# Mutating a nanobody against an excisionase-family DNA-binding domain

The target is a putative DNA-binding domain of an excisionase-family protein from Micrococcaceae, and the binder is a 122-residue nanobody.

Target sequence: MDGSKAIDPKEAETVDNYTKPQQRWQNEAMPRFLTLADVAEQLQINSPQAYALVRSGELKAIQVGGRGQWRIEEKMLEQYIEDRYAEASRMIQEAKSKTSQP

Starting nanobody: QVQLQESGGGLVQAGGSLRLSCAVSGSNFSIIVMGWYRQAPGKQREFVASIMGDGSTKYRDSVKGRFTISRDNAKNTVYLQMNSLKPEDTAVYYCNADRADEDNEDIFTEYWGQGTQVTVSS

The predicted pose of the binder on its target:
Amino acid sequence: MDGSKAIDPKEAETVDNYTKPQQRWQNEAMPRFLTLADVAEQLQINSPQAYALVRSGELKAIQVGGRGQWRIEEKMLEQYIEDRYAEASRMIQEAKSKTSQP
Amino acid sequence: QVQLQESGGGLVQAGGSLRLSCAVSGSNFSIIVMGWYRQAPGKQREFVASIMGDGSTKYRDSVKGRFTISRDNAKNTVYLQMNSLKPEDTAVYYCNADRADEDNEDIFTEYWGQGTQVTVSS
Repeated sequence: MDGSKAIDPKEAETVDNYTKPQQRWQNEAMPRFLTLADVAEQLQINSPQAYALVRSGELKAIQVGGRGQWRIEEKMLEQYIEDRYAEASRMIQEAKSKTSQP
Repeated sequence: QVQLQESGGGLVQAGGSLRLSCAVSGSNFSIIVMGWYRQAPGKQREFVASIMGDGSTKYRDSVKGRFTISRDNAKNTVYLQMNSLKPEDTAVYYCNADRADEDNEDIFTEYWGQGTQVTVSS
């Protein structure tokens, strides 16, 4: 009595298919704190330049953890950007005044 | 290890000039920024000027146009030329160098000199 059955294993269907990273677009606030890399990416500068902004005090930041990792609150980056817009506006206005008054 | 040695401080009359020097010794790999800070009695240490490896500079607003930071790479020395000095510039001036951590880009090691006194009399 020979009853061999061929069984096609279903376990070859591993669910190792790529799952897209989940994104929370609709209802999540921005992270409260950023790393230096996050700041560099948002401003399109390198990480040493982002660090120099922190050290000069232009970008307010704190250190956290036992090794003192730098963290930047989002509102401080927003303030820095607003300050840069205001400075650029002043420079443009000053250049117009100088060239308009011979 | 990085070691910083300041010199050039002293007593000067208002309107005068001083040049601070900071000799850097030891390994300086991964030093990304160097600078000068100052601390007056009863106040927090405050930023004065910095210079990055690419030569770009930053200044505290109150010293712009009066102070100039520079670097002599051949001598491994950073300078602060201070002109048009005012009594409110009176402080201990500290040289600083910051090294990036090799493993965590959010961590930096701060190296400090011992400070040099600058006193501006009226």

The site on the target combines helical residues (Leu36, Ala37 and much of the stretch from Pro48 to Ser56), a strand from Gly68 to Arg71, and the loop residues Thr35, Asn46, Glu58 and Arg67. Numbering is sequential along each chain and follows no antibody scheme.

All structures and outcomes come from predicting and comparing interfaces by computer, not from measurement. Each step makes one mutation in the parent, the best design up to that point.

## Step 1: G53N

G53N in CDR2 performs about as well as the parent in silico. Neither glycine nor asparagine holds a steady contact with the target, so the added amide has no evident partner. The parent is kept.

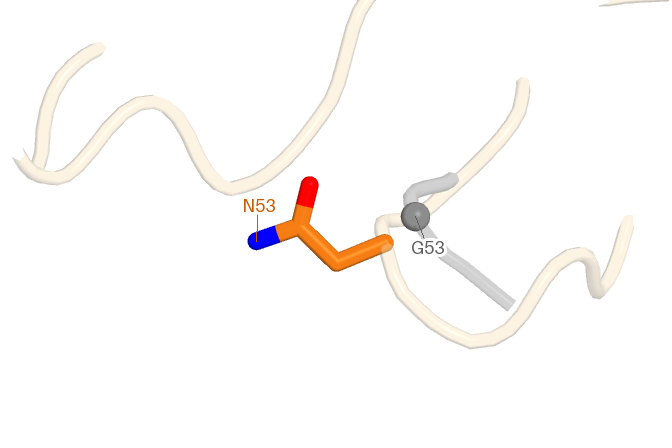
G53N, with no target residue close enough to draw; close-ups show the old side chain in gray, the new one in orange and target residues in blue. The close-ups each come from a single predicted structure, whose polar contacts are dashed; the discussion ignores those that don't recur across predictions.

## Step 2: E110D

E110D in CDR3 gives a far poorer predicted binder and is dropped. The parent's Glu110 lies against target Arg55 and forms a salt bridge with it, whereas the mutant cannot be placed reliably on the target. Aspartate keeps the charge but is one methylene shorter, which suggests that reach matters here.

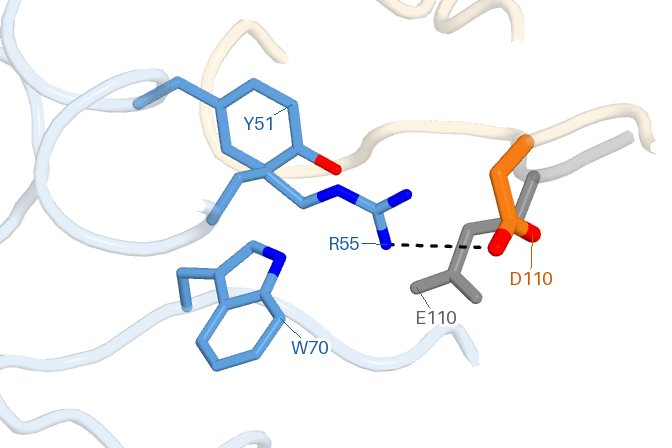
E110D with target Tyr51, Arg55 and Trp70.

## Step 3: F108S

F108S in CDR3 underperforms heavily in silico, and the parent stays. The ring of Phe108 nestles against target Leu36, Tyr51 and Trp70, a hydrophobic patch joining the helices and the strand. A small, polar serine probably leaves that patch uncovered, and no dependable binding mode emerges.

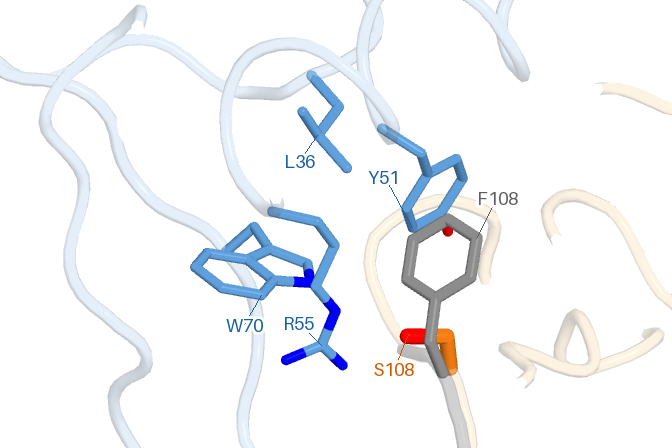
F108S with target Leu36, Tyr51, Arg55 and Trp70.

## Step 4: N104R

With N104R in CDR3, the nanobody is a much poorer predicted binder, so the mutation is discarded. Asn104 only grazes target Gln69, yet the mutant's placement becomes uncertain. A long, positive side chain may be repelled by nearby target Arg67 and Arg71.

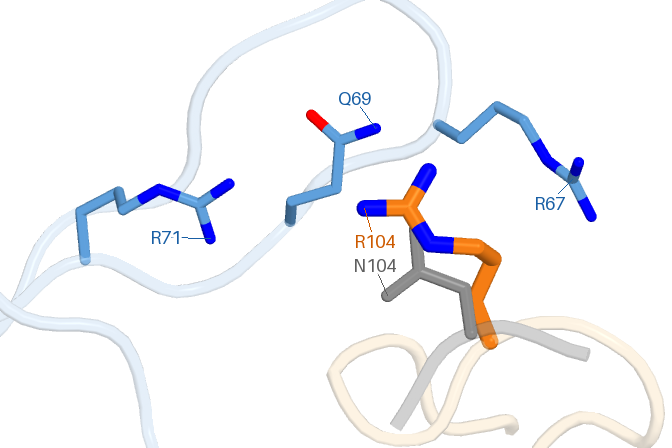
N104R with target Arg67, Gln69 and Arg71.

## Step 5: I107R

I107R in CDR3 underperforms the parent by a wide margin in silico and is not kept. Ile107 rests on target Arg67 and Gln69, while the mutant yields no trustworthy complex. The likely cost is trading compact nonpolar packing for a positive charge beside Arg67.

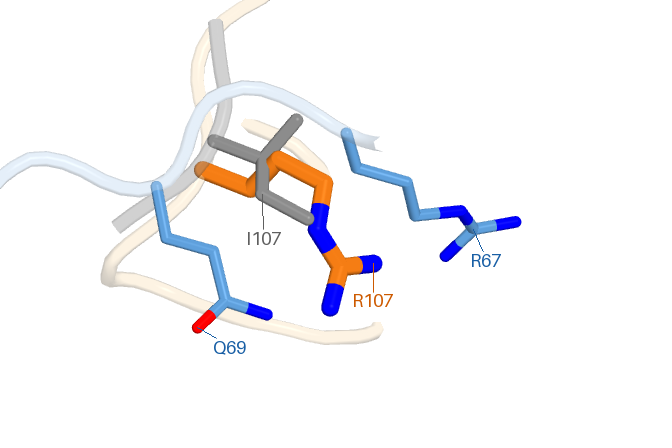
I107R with target Arg67 and Gln69.

## Step 6: V33I

V33I in CDR1 makes a better predicted binder. Val33 sits against target Tyr51; isoleucine preserves that contact and also reaches Ala52. Its extra carbon appears to fill space along the helix while keeping the branched, nonpolar shape. This design becomes the parent.

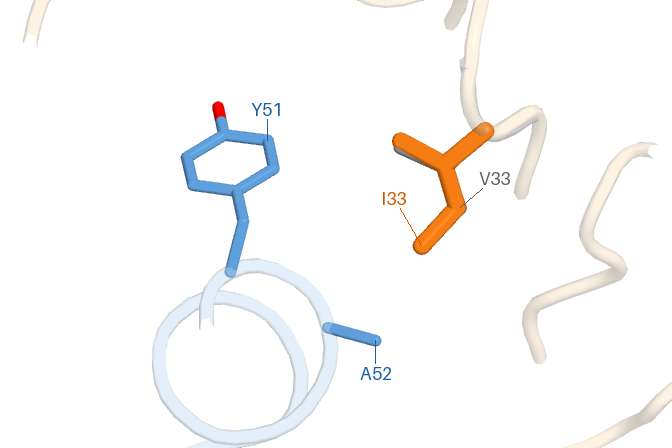
V33I with target Tyr51 and Ala52, the old binder laid onto the new pose.

## Step 7: D54I

D54I in CDR2 is a far poorer predicted binder, and the V33I parent stands. Asp54 just brushes target Gln49, and isoleucine makes no lasting contact.

Elsewhere, binder Tyr37 loses its hydrogen bond to the backbone of target Arg55, binder Phe47 leaves Ser56, and binder Lys58 leaves Ala52, although binder Asp98 gains packing against Arg55. Aspartate often stabilizes turns, so replacing it may reshape CDR2 and shift how the nanobody sits.

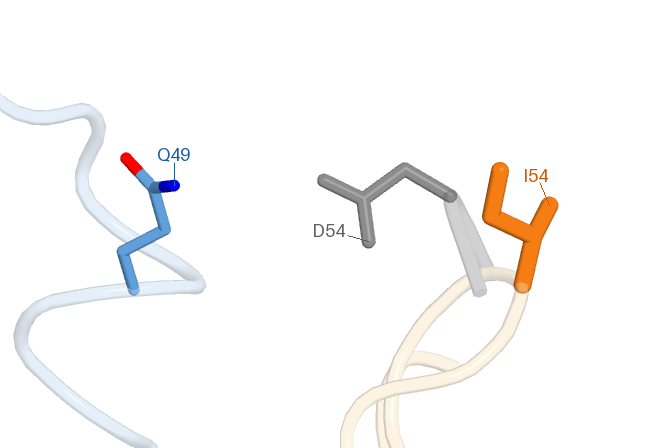
D54I with target Gln49.

## Step 8: M52I

M52I in CDR2 outperforms the parent in silico and is carried forward alongside V33I. Like methionine, isoleucine leans on target Pro48 and Gln49.

The contacts change at other positions. Binder Tyr37 now hydrogen-bonds to the side chain of target Arg55 instead of its backbone, binder Lys58 adds packing against target Glu58, and binder Ile32 lets go of Pro48. The shorter, stiffer side chain may let the surfaces settle together more favorably.

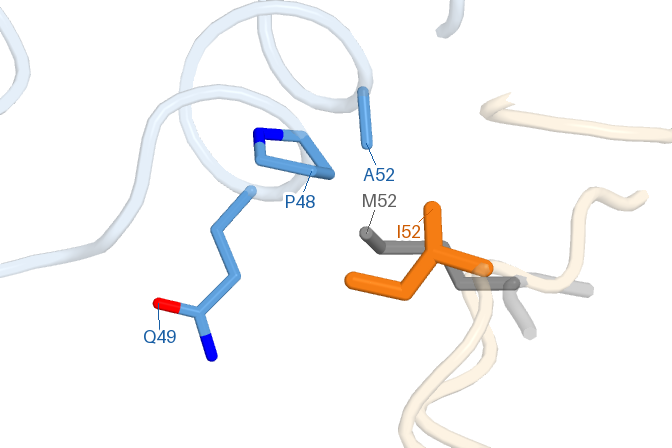
M52I with target Pro48, Gln49 and Ala52.

## Step 9: I107V

In silico, I107V in CDR3 is level with the parent, which is retained. Valine covers target Arg67 and Gln69 as isoleucine does. Taken with I107R, this suggests that a compact nonpolar residue suits the position and that isoleucine's extra carbon adds little.

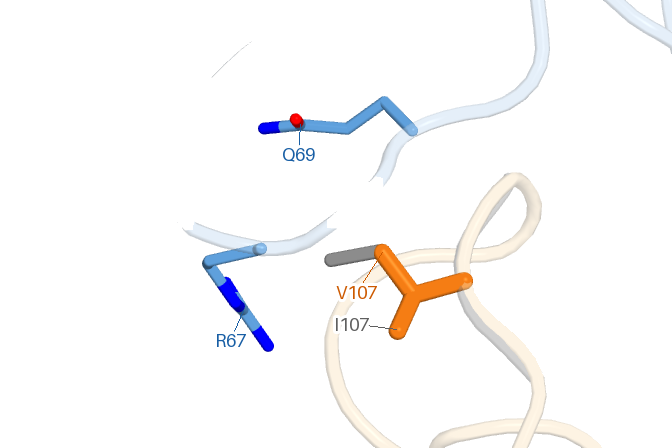
I107V with target Arg67 and Gln69.

## Step 10: R99K

R99K in CDR3 leaves predicted binding essentially unchanged and is not adopted. Neither side chain engages the target consistently, and the swap preserves the positive charge, so the interface has little to respond to.

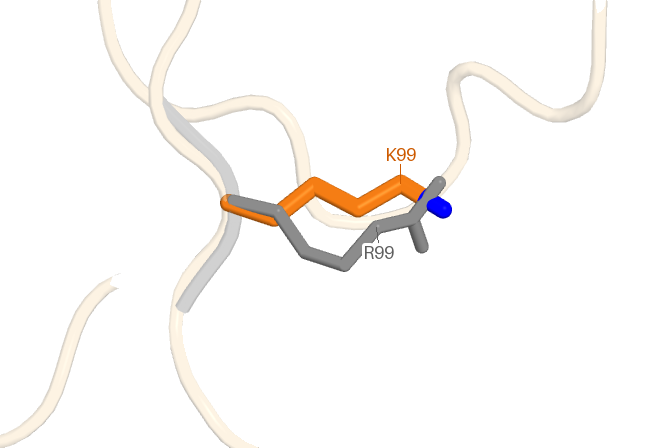
R99K, with no target residue near enough to draw.

## Step 11: M34Y

M34Y in CDR1 is neither a better nor a poorer predicted binder, so the parent stays. Although it is next to Ile33 in sequence, neither methionine nor tyrosine makes steady contact with the target. This position usually faces a nanobody's core, which could explain why the ring finds no partner.

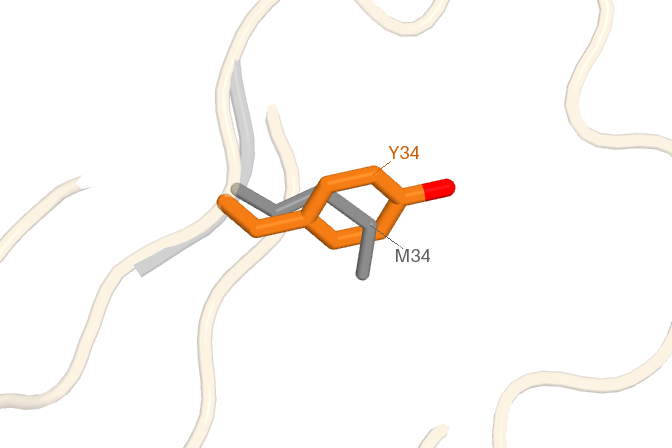
M34Y, with no target residue within drawing range.

## Step 12: D106M

D106M in CDR3 underperforms in silico and is set aside. Asp106 fits against target Thr35 and Gln69, hydrogen-bonds to the Leu36 backbone and forms a salt bridge with Arg71. Its own backbone also hydrogen-bonds to that of target Trp70.

Methionine retains only packing, against Thr35 and Leu36, while binder Ile32 regains target Pro48. The loss of even the backbone bond suggests that the carboxylate helps hold the loop against the strand.

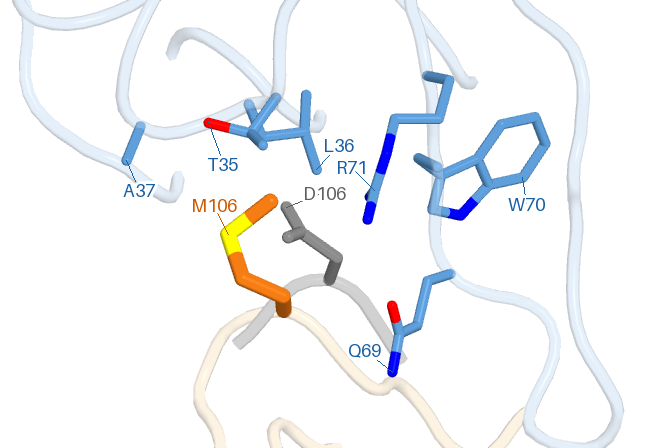
D106M with target Thr35, Leu36, Ala37, Gln69, Trp70 and Arg71.

## Step 13: D106L

D106L in CDR3 gives a poorer predicted binder, and Asp106 remains. Leucine touches only target Thr35, giving up the hydrogen bonds, the Arg71 salt bridge and the Gln69 contact. Since leucine branches as aspartate does, the missing charge and hydrogen bonding probably matter more than shape.

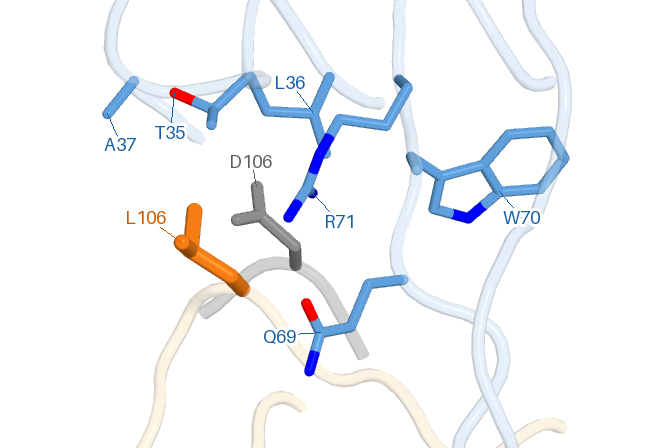
D106L with target Thr35, Leu36, Ala37, Gln69, Trp70 and Arg71.

## Step 14: N104D

N104D in CDR3 roughly matches the parent in silico and is not carried forward. Asparagine skims target Gln69; aspartate skims Arg67 as well but forms no salt bridge. This peripheral position seems to accept a small neutral or acidic side chain, in contrast to arginine, without profiting from negative charge.

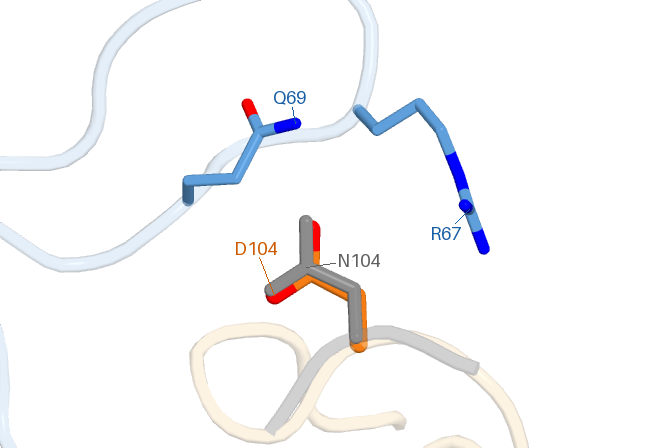
N104D with target Arg67 and Gln69.

## Step 15: E105P

Predicted binding holds about steady with E105P in CDR3, and the parent is unchanged. Glu105 has only glancing contact with target Leu36 and Ala37, and proline keeps a light touch on Leu36. The glutamate apparently contributes little, and the loop seems to accommodate proline's restricted backbone.

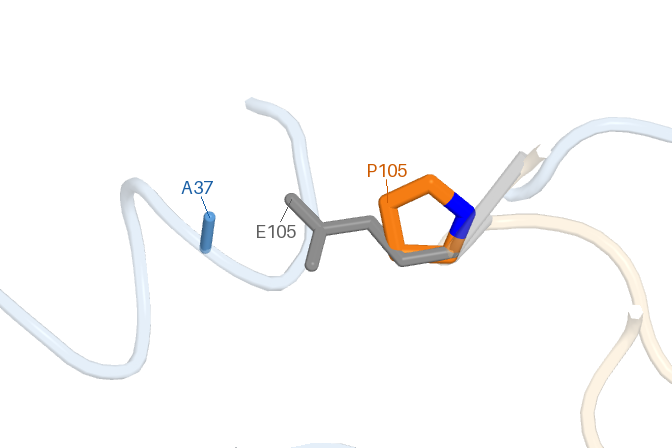
E105P with target Ala37.

## Step 16: K58R

K58R in CDR2 is on a par with the parent in silico, so lysine stays. Both residues lie along target Ala52 and Leu53 and form a salt bridge with target Glu58. The mutant loses the packing against Glu58 and the hydrogen bond from binder Tyr37 to target Arg55, at no clear cost. Either long, positive side chain appears to serve.

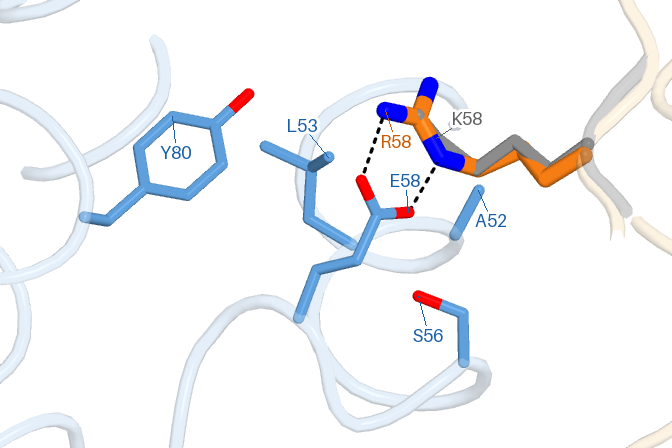
K58R with target Ala52, Leu53, Ser56, Glu58 and Tyr80.

## Step 17: D98P

D98P in CDR3 underperforms severely in silico and is dropped. Asp98 sits against target Tyr51, hydrogen-bonds to it and forms a salt bridge with Arg55. Proline keeps only the packing.

Binder Ile32 moves from target Tyr51 to Pro48, and binder Ile33 from Ala52 to Pro48, while binder Tyr37 merely rests on Arg55 without its hydrogen bond. The missing carboxylate and the constrained backbone could both contribute to this slippage.

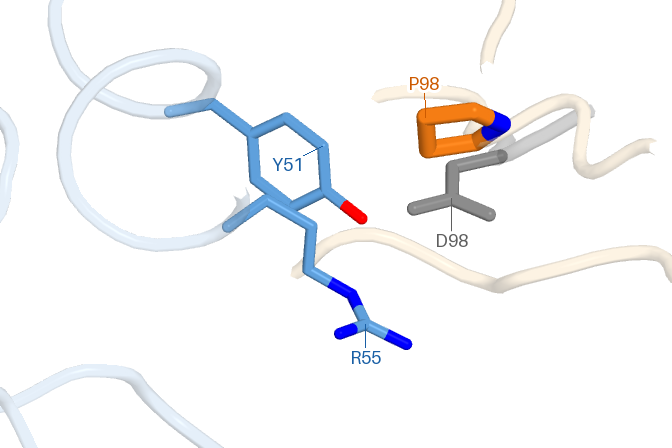
D98P with target Tyr51 and Arg55.

## The final design

The best design carries V33I and M52I. It is a better predicted binder than the starting nanobody, and its interface is modelled with confidence.

Final nanobody: QVQLQESGGGLVQAGGSLRLSCAVSGSNFSIIIMGWYRQAPGKQREFVASIIGDGSTKYRDSVKGRFTISRDNAKNTVYLQMNSLKPEDTAVYYCNADRADEDNEDIFTEYWGQGTQVTVSS

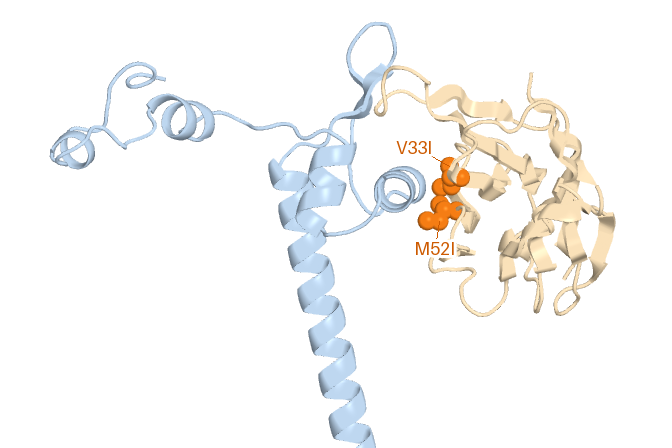
The whole final complex, with the target in pale blue, the binder in pale orange and the side chains changed by V33I and M52I as orange spheres.

## What this target wants from a binder

The predictions favor an acidic CDR3 facing the target's arginines. Binder Asp98 and the longer Glu110 pair with Arg55, while Asp106 pairs with Arg71 and ties the loop to the target's backbone. Binder Asp101 also meets Arg67, and Tyr37 and Asn96 hydrogen-bond to Arg55, though these positions are untested.

Nonpolar packing completes the modelled interface. Binder Phe108 supplies a large ring for target Leu36, Tyr51 and Trp70, and either isoleucine or valine at 107 covers Arg67 and Gln69. Isoleucine is preferred over valine at binder position 33 and over methionine at 52, both against the target helix bearing Pro48 to Ala52. Lysine or arginine at binder position 58 complements target Glu58.

The predictions disfavor arginine at binder positions 104 and 107, a shorter acid at 110, serine at 108, proline at 98, and hydrophobic replacements for Asp106 or Asp54, even though Asp54 hardly meets the target. The mutations tried at binder positions 34, 53, 99 and 105, which have little or no contact, are tolerated but bring no predicted gain.